# Minibinder variants against a polymerase nucleotidyl transferase domain-containing protein

The target is a polymerase nucleotidyl transferase domain-containing protein from Ignavibacteriota.

Target sequence, possibly a single domain: MYSKENVETIIRSFLEAIQNEIHVDGVYLFGSYAKGTPSKYSDIDLAIVSRDFEGIRFFDRKRLIKYIVKVNTDIQLHPFKTDYFTTDDPFVEEIIRTGIRFN

Starting binder: PSKRIRIARISAEKFLEAARKVEDIDDIIEAIVSTEDMIGRLRYFVRKYRDDPEMVRELKEIIAIHQEAVRVLKAKLQ

Predicted structure:
């Protein structure tokens, strides 16, 4: 289980690692760490919004997996193409409403 | 058809098409795990929006697309 400061450091290290791969339009921490209810087995649920994603979760995740391995394997990556990141999707609405934005 | 979650349906349909083409075993396993997580999240929203029958119908249709993708992916491991 990570402290709040450790989670923030992990996120910023990940953003630094991916900065030359994609243009990041938005970053949200959500899930148990954002709610303050993590267990020792909780993943770090991280939404990355980018115009450079193609909007197919499989390929968008695969593109960034090497950076997750390099930085921290507890990152659970949730990629969103910028045009798909809209509040009429209830998952997106919940991320924006309950998550913590990092950019 | 409703416009409220049209993008989520398009994304699910594109994912199903990609799932039909994936061949690498590690990619197949990761896709199964992540898709079962997505189905769980969608079921949460079915319960949350239980008083909105059209939203429930749309969410269940998106769940069905993801369930088909899981079935396709699991068949590749046999």
């Amino acid at each position: 289980m990570y402290s709040k400061e450790n989670v923030e450091t992990i996120i910023r290290s990940f953003l630094e690692a991916i900065q030359n791969e994609i243009h990041v339009d938005g970053v949200y921490l959500f899930g148990s760490y954002a709610k303050g209810t993590p267990s020792k087995y909780s993943d770090i649920d991280l939404a990355i919004v980018s115009r450079d994603f193609e909007g197919i979760r499989f390929f968008d995740r695969k593109r960034l997996i090497k950076y997750i391995v390099k930085v921290n394997t507890d990152i659970q990556l949730h990629p969103f193409k910028t045009d798909y990141f809209t509040t009429d999707d209830p998952f997106v609405e919940e991320i924006i409403r309950t998550g913590i934005r990092f950019n | 058809p409703s416009k409220r979650i049209r993008i989520a349906r398009i994304s699910a349909e594109k994912f199903l098409e990609a799932a039909r083409k994936v061949e690498d075993i590690d990619d197949i396993i990761e896709a199964i795990v992540s898709t079962e997580d997505m189905i769980g999240r969608l079921r949460y929203f079915v319960r949350k929006y239980r008083d909105d029958p059209e939203m429930v119908r749309e969410l269940k249709e998106i769940i069905a697309i993801h369930q088909e993708a899981v079935r396709v992916l699991k068949a590749k491991l046999q």

All structures and binding effects described here are predictions, not measurements.

1. Replacing binder Arg4 with Ser leaves the ranking about level with the starting design. In this loop, arginine only grazes target Asp88 and Asp89, whereas serine rests against both and hydrogen bonds to Asp88. Binder Phe15 and Met38 lose contact with target Arg57 and Phe91 respectively, which may offset the gain. The starting design stays.

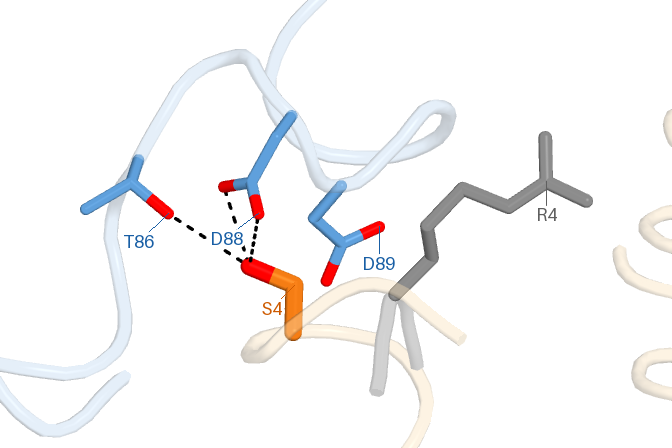
Arg4 to Ser near target Thr86, Asp88 and Asp89, with the old side chain gray, the new one orange and target residues blue. In every panel, a dashed line is a polar contact in that particular model; some don't hold up in repeat predictions, and the text doesn't count them.

2. Asp27 to Thr, in the binder's second helix, ranks worse. Aspartate lies against target Phe58 and forms a salt bridge with target Lys62. Losing that charge pair may be the cost, but the mutant cannot be placed reliably on the target.

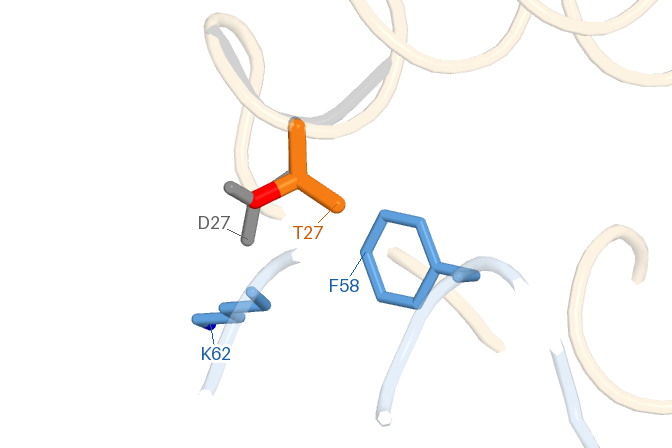
Asp27 to Thr, overlaid on the earlier pose beside target Phe58 and Lys62.

3. With Val22 to Ser, the binder is less likely to bind, by the model. This loop valine touches the ring of target Phe58, for which a small polar serine is probably a poorer partner. The mutant's own contacts are uncertain.

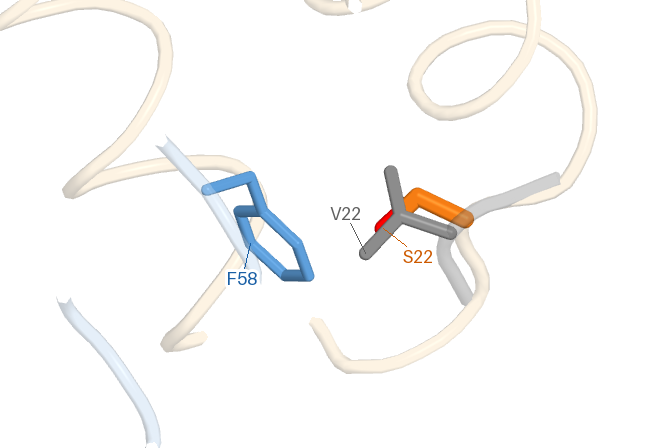
Val22 to Ser, overlaid on the earlier pose beside target Phe58.

4. Lys3 to Glu, in the binder's opening loop, ranks worse. Lysine only brushes target Asp88, and the mutant has no dependable placement. A plausible cause is repulsion between the new glutamate and that aspartate, since charges act beyond direct contact.

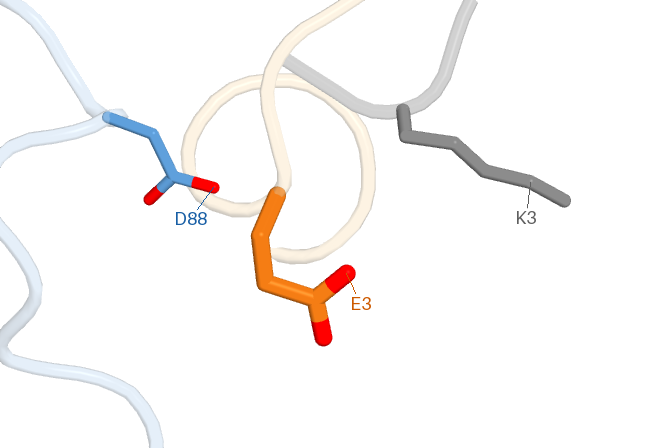
Lys3 to Glu, overlaid on the earlier pose beside target Asp88.

5. Ala8 to Tyr, in the binder's first helix, makes little difference and is not kept. Tyrosine hydrogen bonds to target Asp89, which alanine scarcely reaches, and binder Arg4 settles against target Asp88. Losses may balance this: binder Phe15, Val22 and Arg41 give up their respective interactions with target Arg57, Phe58 and Asp45.

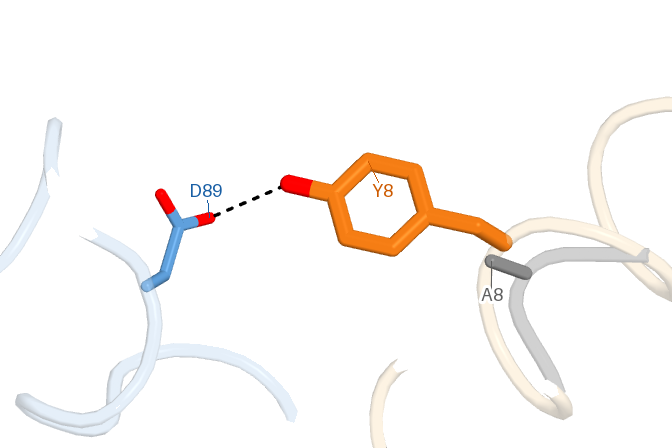
Ala8 to Tyr beside target Asp89.

6. Changing Leu59 to Ile in the binder's third helix lowers the ranking. Leucine makes only glancing contact with target Pro90, and the mutant's position on the target is unresolved. The contacts do not explain this result.

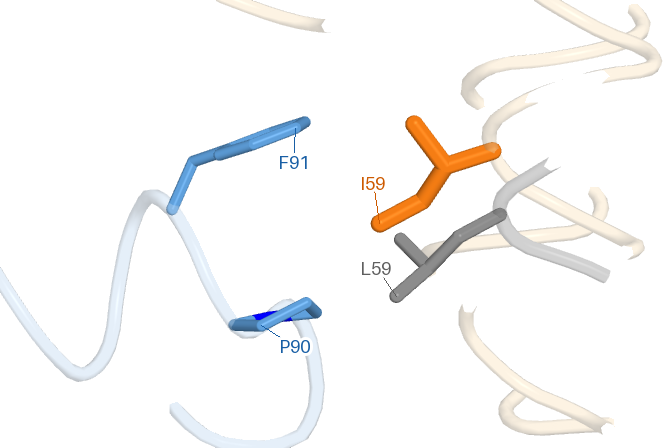
Leu59 to Ile near target Pro90 and Phe91.

7. Lys48 to Ile, in the binder's second helix, makes binding less likely, by the model. Lysine forms a salt bridge with target Glu94 while sitting near the like charge of target Arg97. The mutant yields no trustworthy complex, but the result suggests that the bridge is worth more than relief from that repulsion.

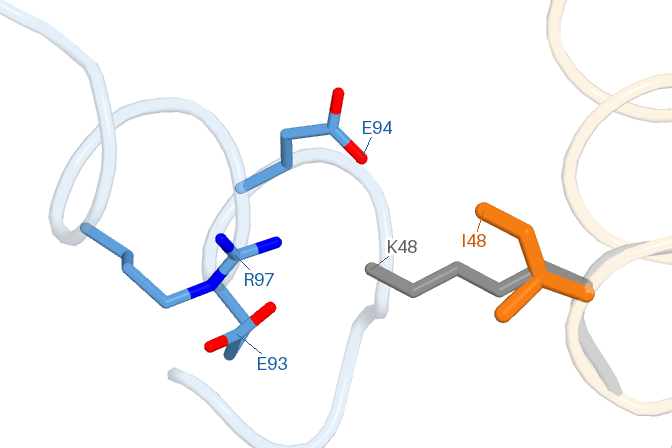
Lys48 to Ile, overlaid on the earlier pose near target Glu93, Glu94 and Arg97.

8. The binder mutant Arg4 to Glu ranks worse, so the starting design still stands. Its placement is uncertain, but the original arginine lies at the edge of target Asp88 and Asp89. Because neutral serine is tolerated here, adding negative charge is a likelier problem than removing positive charge.

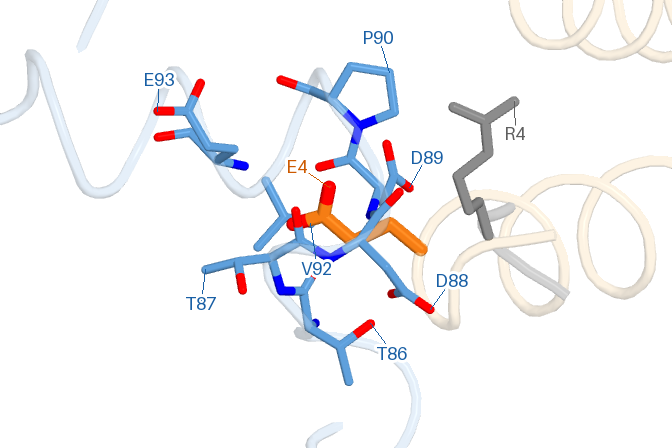
Arg4 to Glu, overlaid on the earlier pose near target Thr86, Asp88, Asp89 and Glu93.

9. Glu30 to Leu, in the binder's second helix, ranks far better and becomes the best design so far. A salt bridge with target Arg61 gives way to nonpolar contact with target Phe58. Binder Asp37 gains a bridge to target Arg57, and binder Phe15 shifts from that arginine to target Ile56, while binder Val22 and Met38 leave target Phe58 and Phe91 respectively. Covering the aromatic ring may be worth more than the old charge pair, though the rearrangement could also contribute.

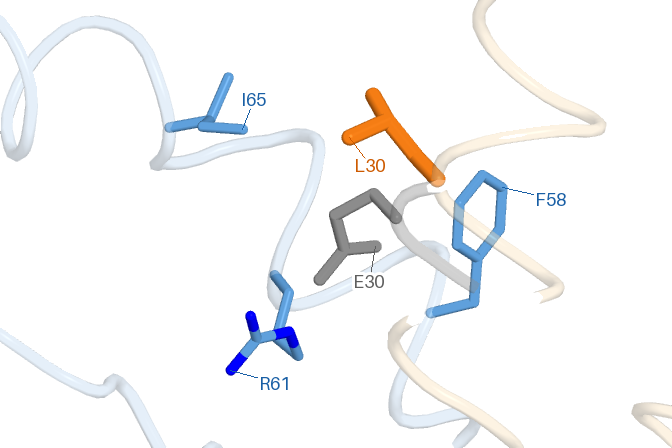
Glu30 to Leu among target Phe58, Arg61 and Ile65.

10. On the Leu30 binder, Asp27 to Leu ranks far worse and is dropped. It removes the salt bridge to target Lys62, and no reliable arrangement emerges. Despite the nearby target Phe58, a purely nonpolar side chain seems unsuitable, perhaps because it offers the lysine no polar partner.

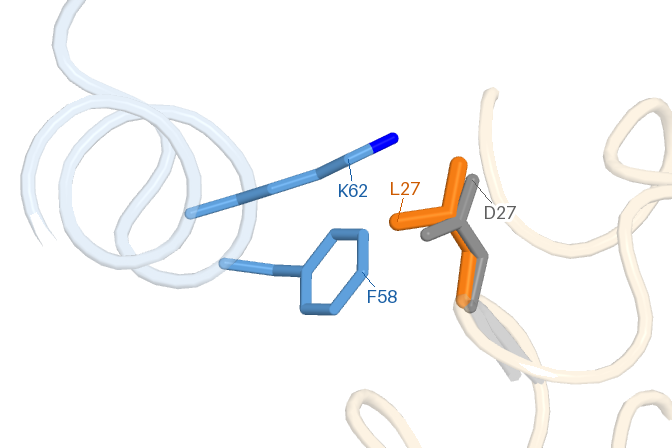
Asp27 to Leu, overlaid on the earlier pose beside target Phe58 and Lys62.

11. Leu59 to Phe leaves the binder far less likely to bind, by the model, so leucine stays. The ring makes fuller contact with target Pro90, but binder Ile5 loses its hold on that proline. Since isoleucine also ranks worse, leucine's shape may matter to the binder's own packing.

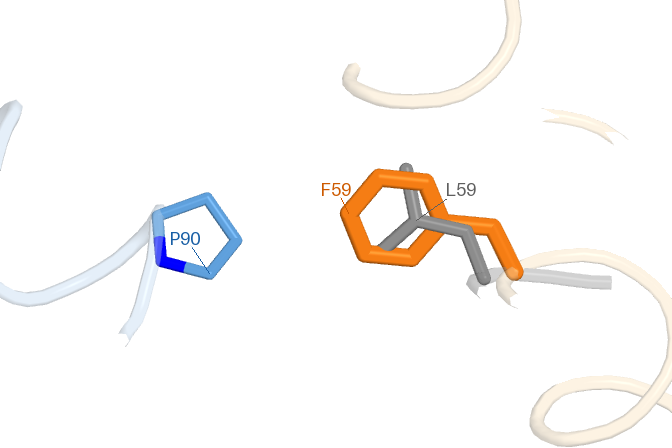
Leu59 to Phe beside target Pro90.

12. Arg41 to Ile, in the binder's second helix, ranks far better and is carried forward with Leu30. Arginine forms a salt bridge with target Asp45, hydrogen bonds to target His78 and touches target Phe91. Isoleucine keeps only the Phe91 contact, while binder Ser34 and Asp37 gain hydrogen bonds to target Arg61 and Gln76 respectively. A compact hydrophobic residue may avoid the cost of stripping water from a charge and let its neighbours fit better.

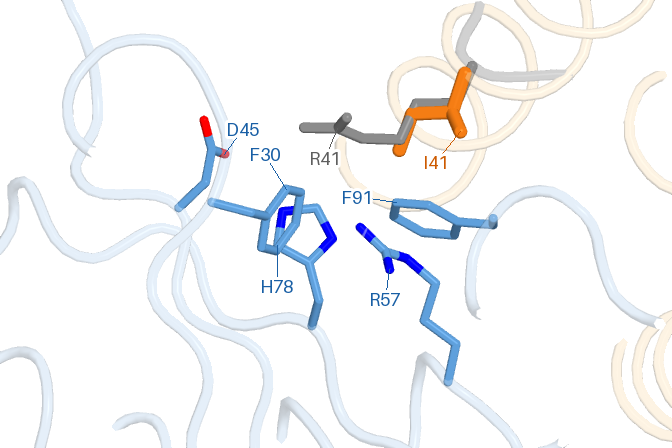
Arg41 to Ile among target Phe30, Asp45, Arg57, His78 and Phe91.

13. Together, Ala8 to Gln and Phe15 to Thr in the binder's first helix rank better, and both join the best design so far. Glutamine reaches target Asp89 with a hydrogen bond that alanine cannot make. Threonine keeps phenylalanine's contact with target Phe58 but gives up target Ile56, which binder Ala18 now meets. Binder Lys14 gains hydrogen bonds to the target's Tyr84 and Glu54 backbone, while binder Leu30 and Met55 part from target Phe58 and Pro90 respectively. Neither replacement can be credited alone.

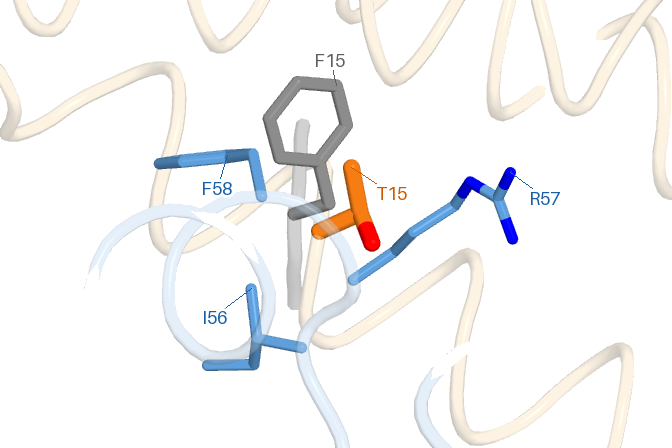
Phe15 to Thr beside target Ile56, Arg57 and Phe58.

14. Pairing Ile41 to Ser with Phe45 to Leu in the binder's second helix ranks far worse, and neither is kept. Serine still touches target Phe91, but leucine retains only Phe91 from phenylalanine's contacts with target Pro90, Phe91 and Glu94. The hydrogen bond from binder Ser34 to target Arg61 also disappears. Thinner hydrophobic cover is a likely cause, though the two effects cannot be separated.

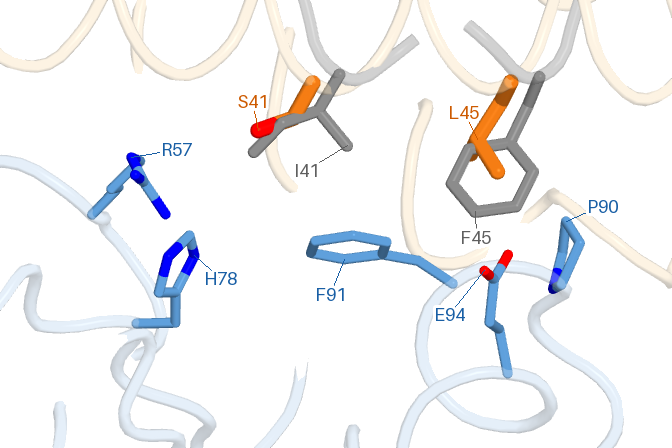
Ile41 to Ser and Phe45 to Leu near target Arg57, His78, Pro90, Phe91 and Glu94.

15. Lys14 to Arg with Asp37 to Glu, in the binder's first and second helices, ranks about the same and is not adopted. Both preserve charge and partners, which probably explains the tie: position 14 meets target Glu54, Ile56 and Tyr84, and position 37 meets target Arg57, Arg61 and Gln76. Binder Ser34 loses its hydrogen bond to target Arg61 without evident cost.

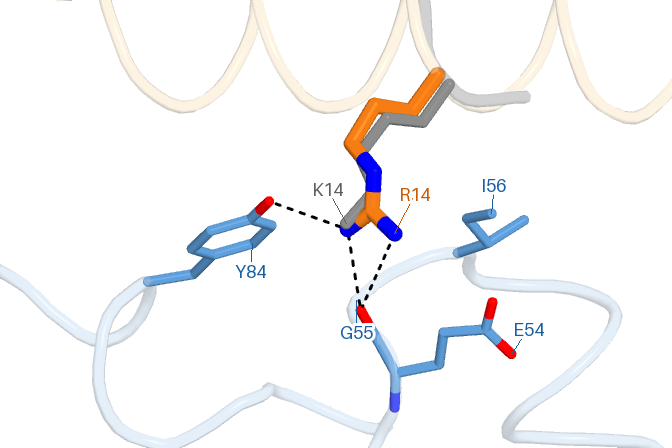
Lys14 to Arg near target Glu54, Gly55, Ile56 and Tyr84.

16. The ranking hardly moves with binder Ser11 to Gln and Asp27 to Tyr, so neither is retained. In the first helix, glutamine rests against target Tyr84, which serine only skims. Tyrosine gives up the salt bridge to target Lys62 but lies against both that lysine and target Phe58, and binder Val22 returns to the same ring. The added contact may compensate for the lost charge pair.

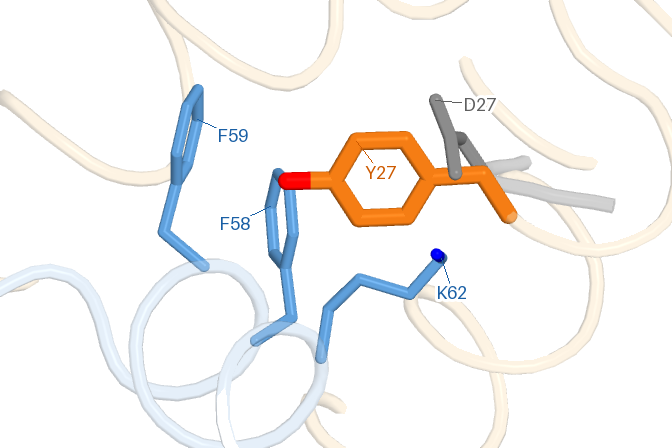
Asp27 to Tyr beside target Phe58, Phe59 and Lys62.

17. Asp27 to Thr, now made on the best design so far, ranks better and is kept. Threonine exchanges the salt bridge to target Lys62 for a hydrogen bond and nestles against target Phe58 and Phe59. Binder Lys14 loses its bond to the target Glu54 backbone, and binder Asp37 its bridge to target Arg57. The same replacement ranks worse in mutant 2, so its value appears to depend on the intervening changes.

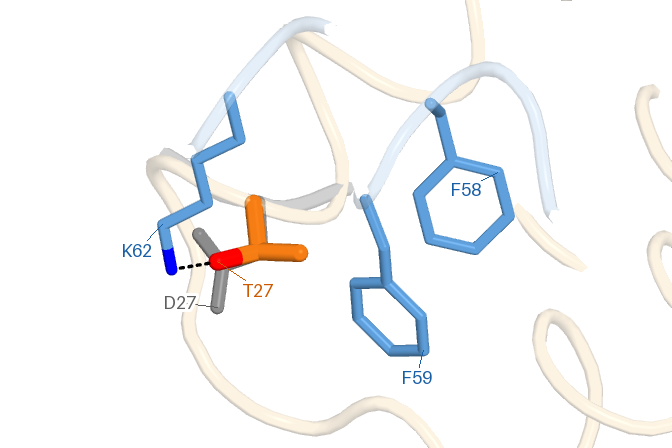
Asp27 to Thr beside target Phe58, Phe59 and Lys62.

Mutant 17 is the best overall and ranks far better than the start, with a confidently predicted interface. It carries Ala8 to Gln, Phe15 to Thr, Asp27 to Thr, Glu30 to Leu and Arg41 to Ile.

Final binder: PSKRIRIQRISAEKTLEAARKVEDIDTIILAIVSTEDMIGILRYFVRKYRDDPEMVRELKEIIAIHQEAVRVLKAKLQ

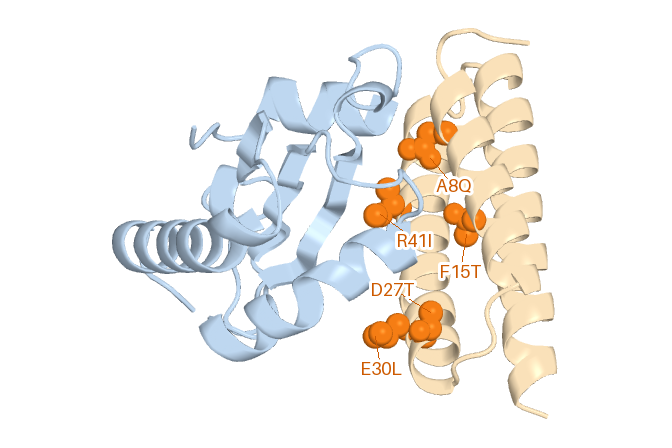
The final complex, with the target pale blue, the binder pale orange and side chains that differ from the start as orange spheres.

The predictions favor a binder that covers two hydrophobic areas of this target. The first, target Ile56, Phe58 and Phe59, takes mostly small side chains: binder Thr15, Ala18, Thr27, Ala31 and Ser34. Beside it, binder position 30 does far better as leucine than as glutamate, and ends up against target Lys62. In the final setting, position 27 suits threonine, which offers both nonpolar surface and a hydroxyl for that lysine. The second area, target Pro90 and Phe91, takes larger hydrophobic residues: binder Ile5, Ile41, Phe45 and Tyr49.

Around these areas, the predictions favor polar partners: binder Gln8 for target Asp89, lysine or arginine at binder position 14 for target Tyr84, an acid at position 37 for target Arg61 and Gln76, and binder Lys48 for target Glu94. They disfavor glutamate at binder positions 3 and 4, serine at 22, leucine at 27, isoleucine at 48, isoleucine or phenylalanine at 59, and shrinking 41 and 45 together. A modelled salt bridge is not always worth preserving, and a replacement that ranks worse in one setting can merit another test after the interface changes.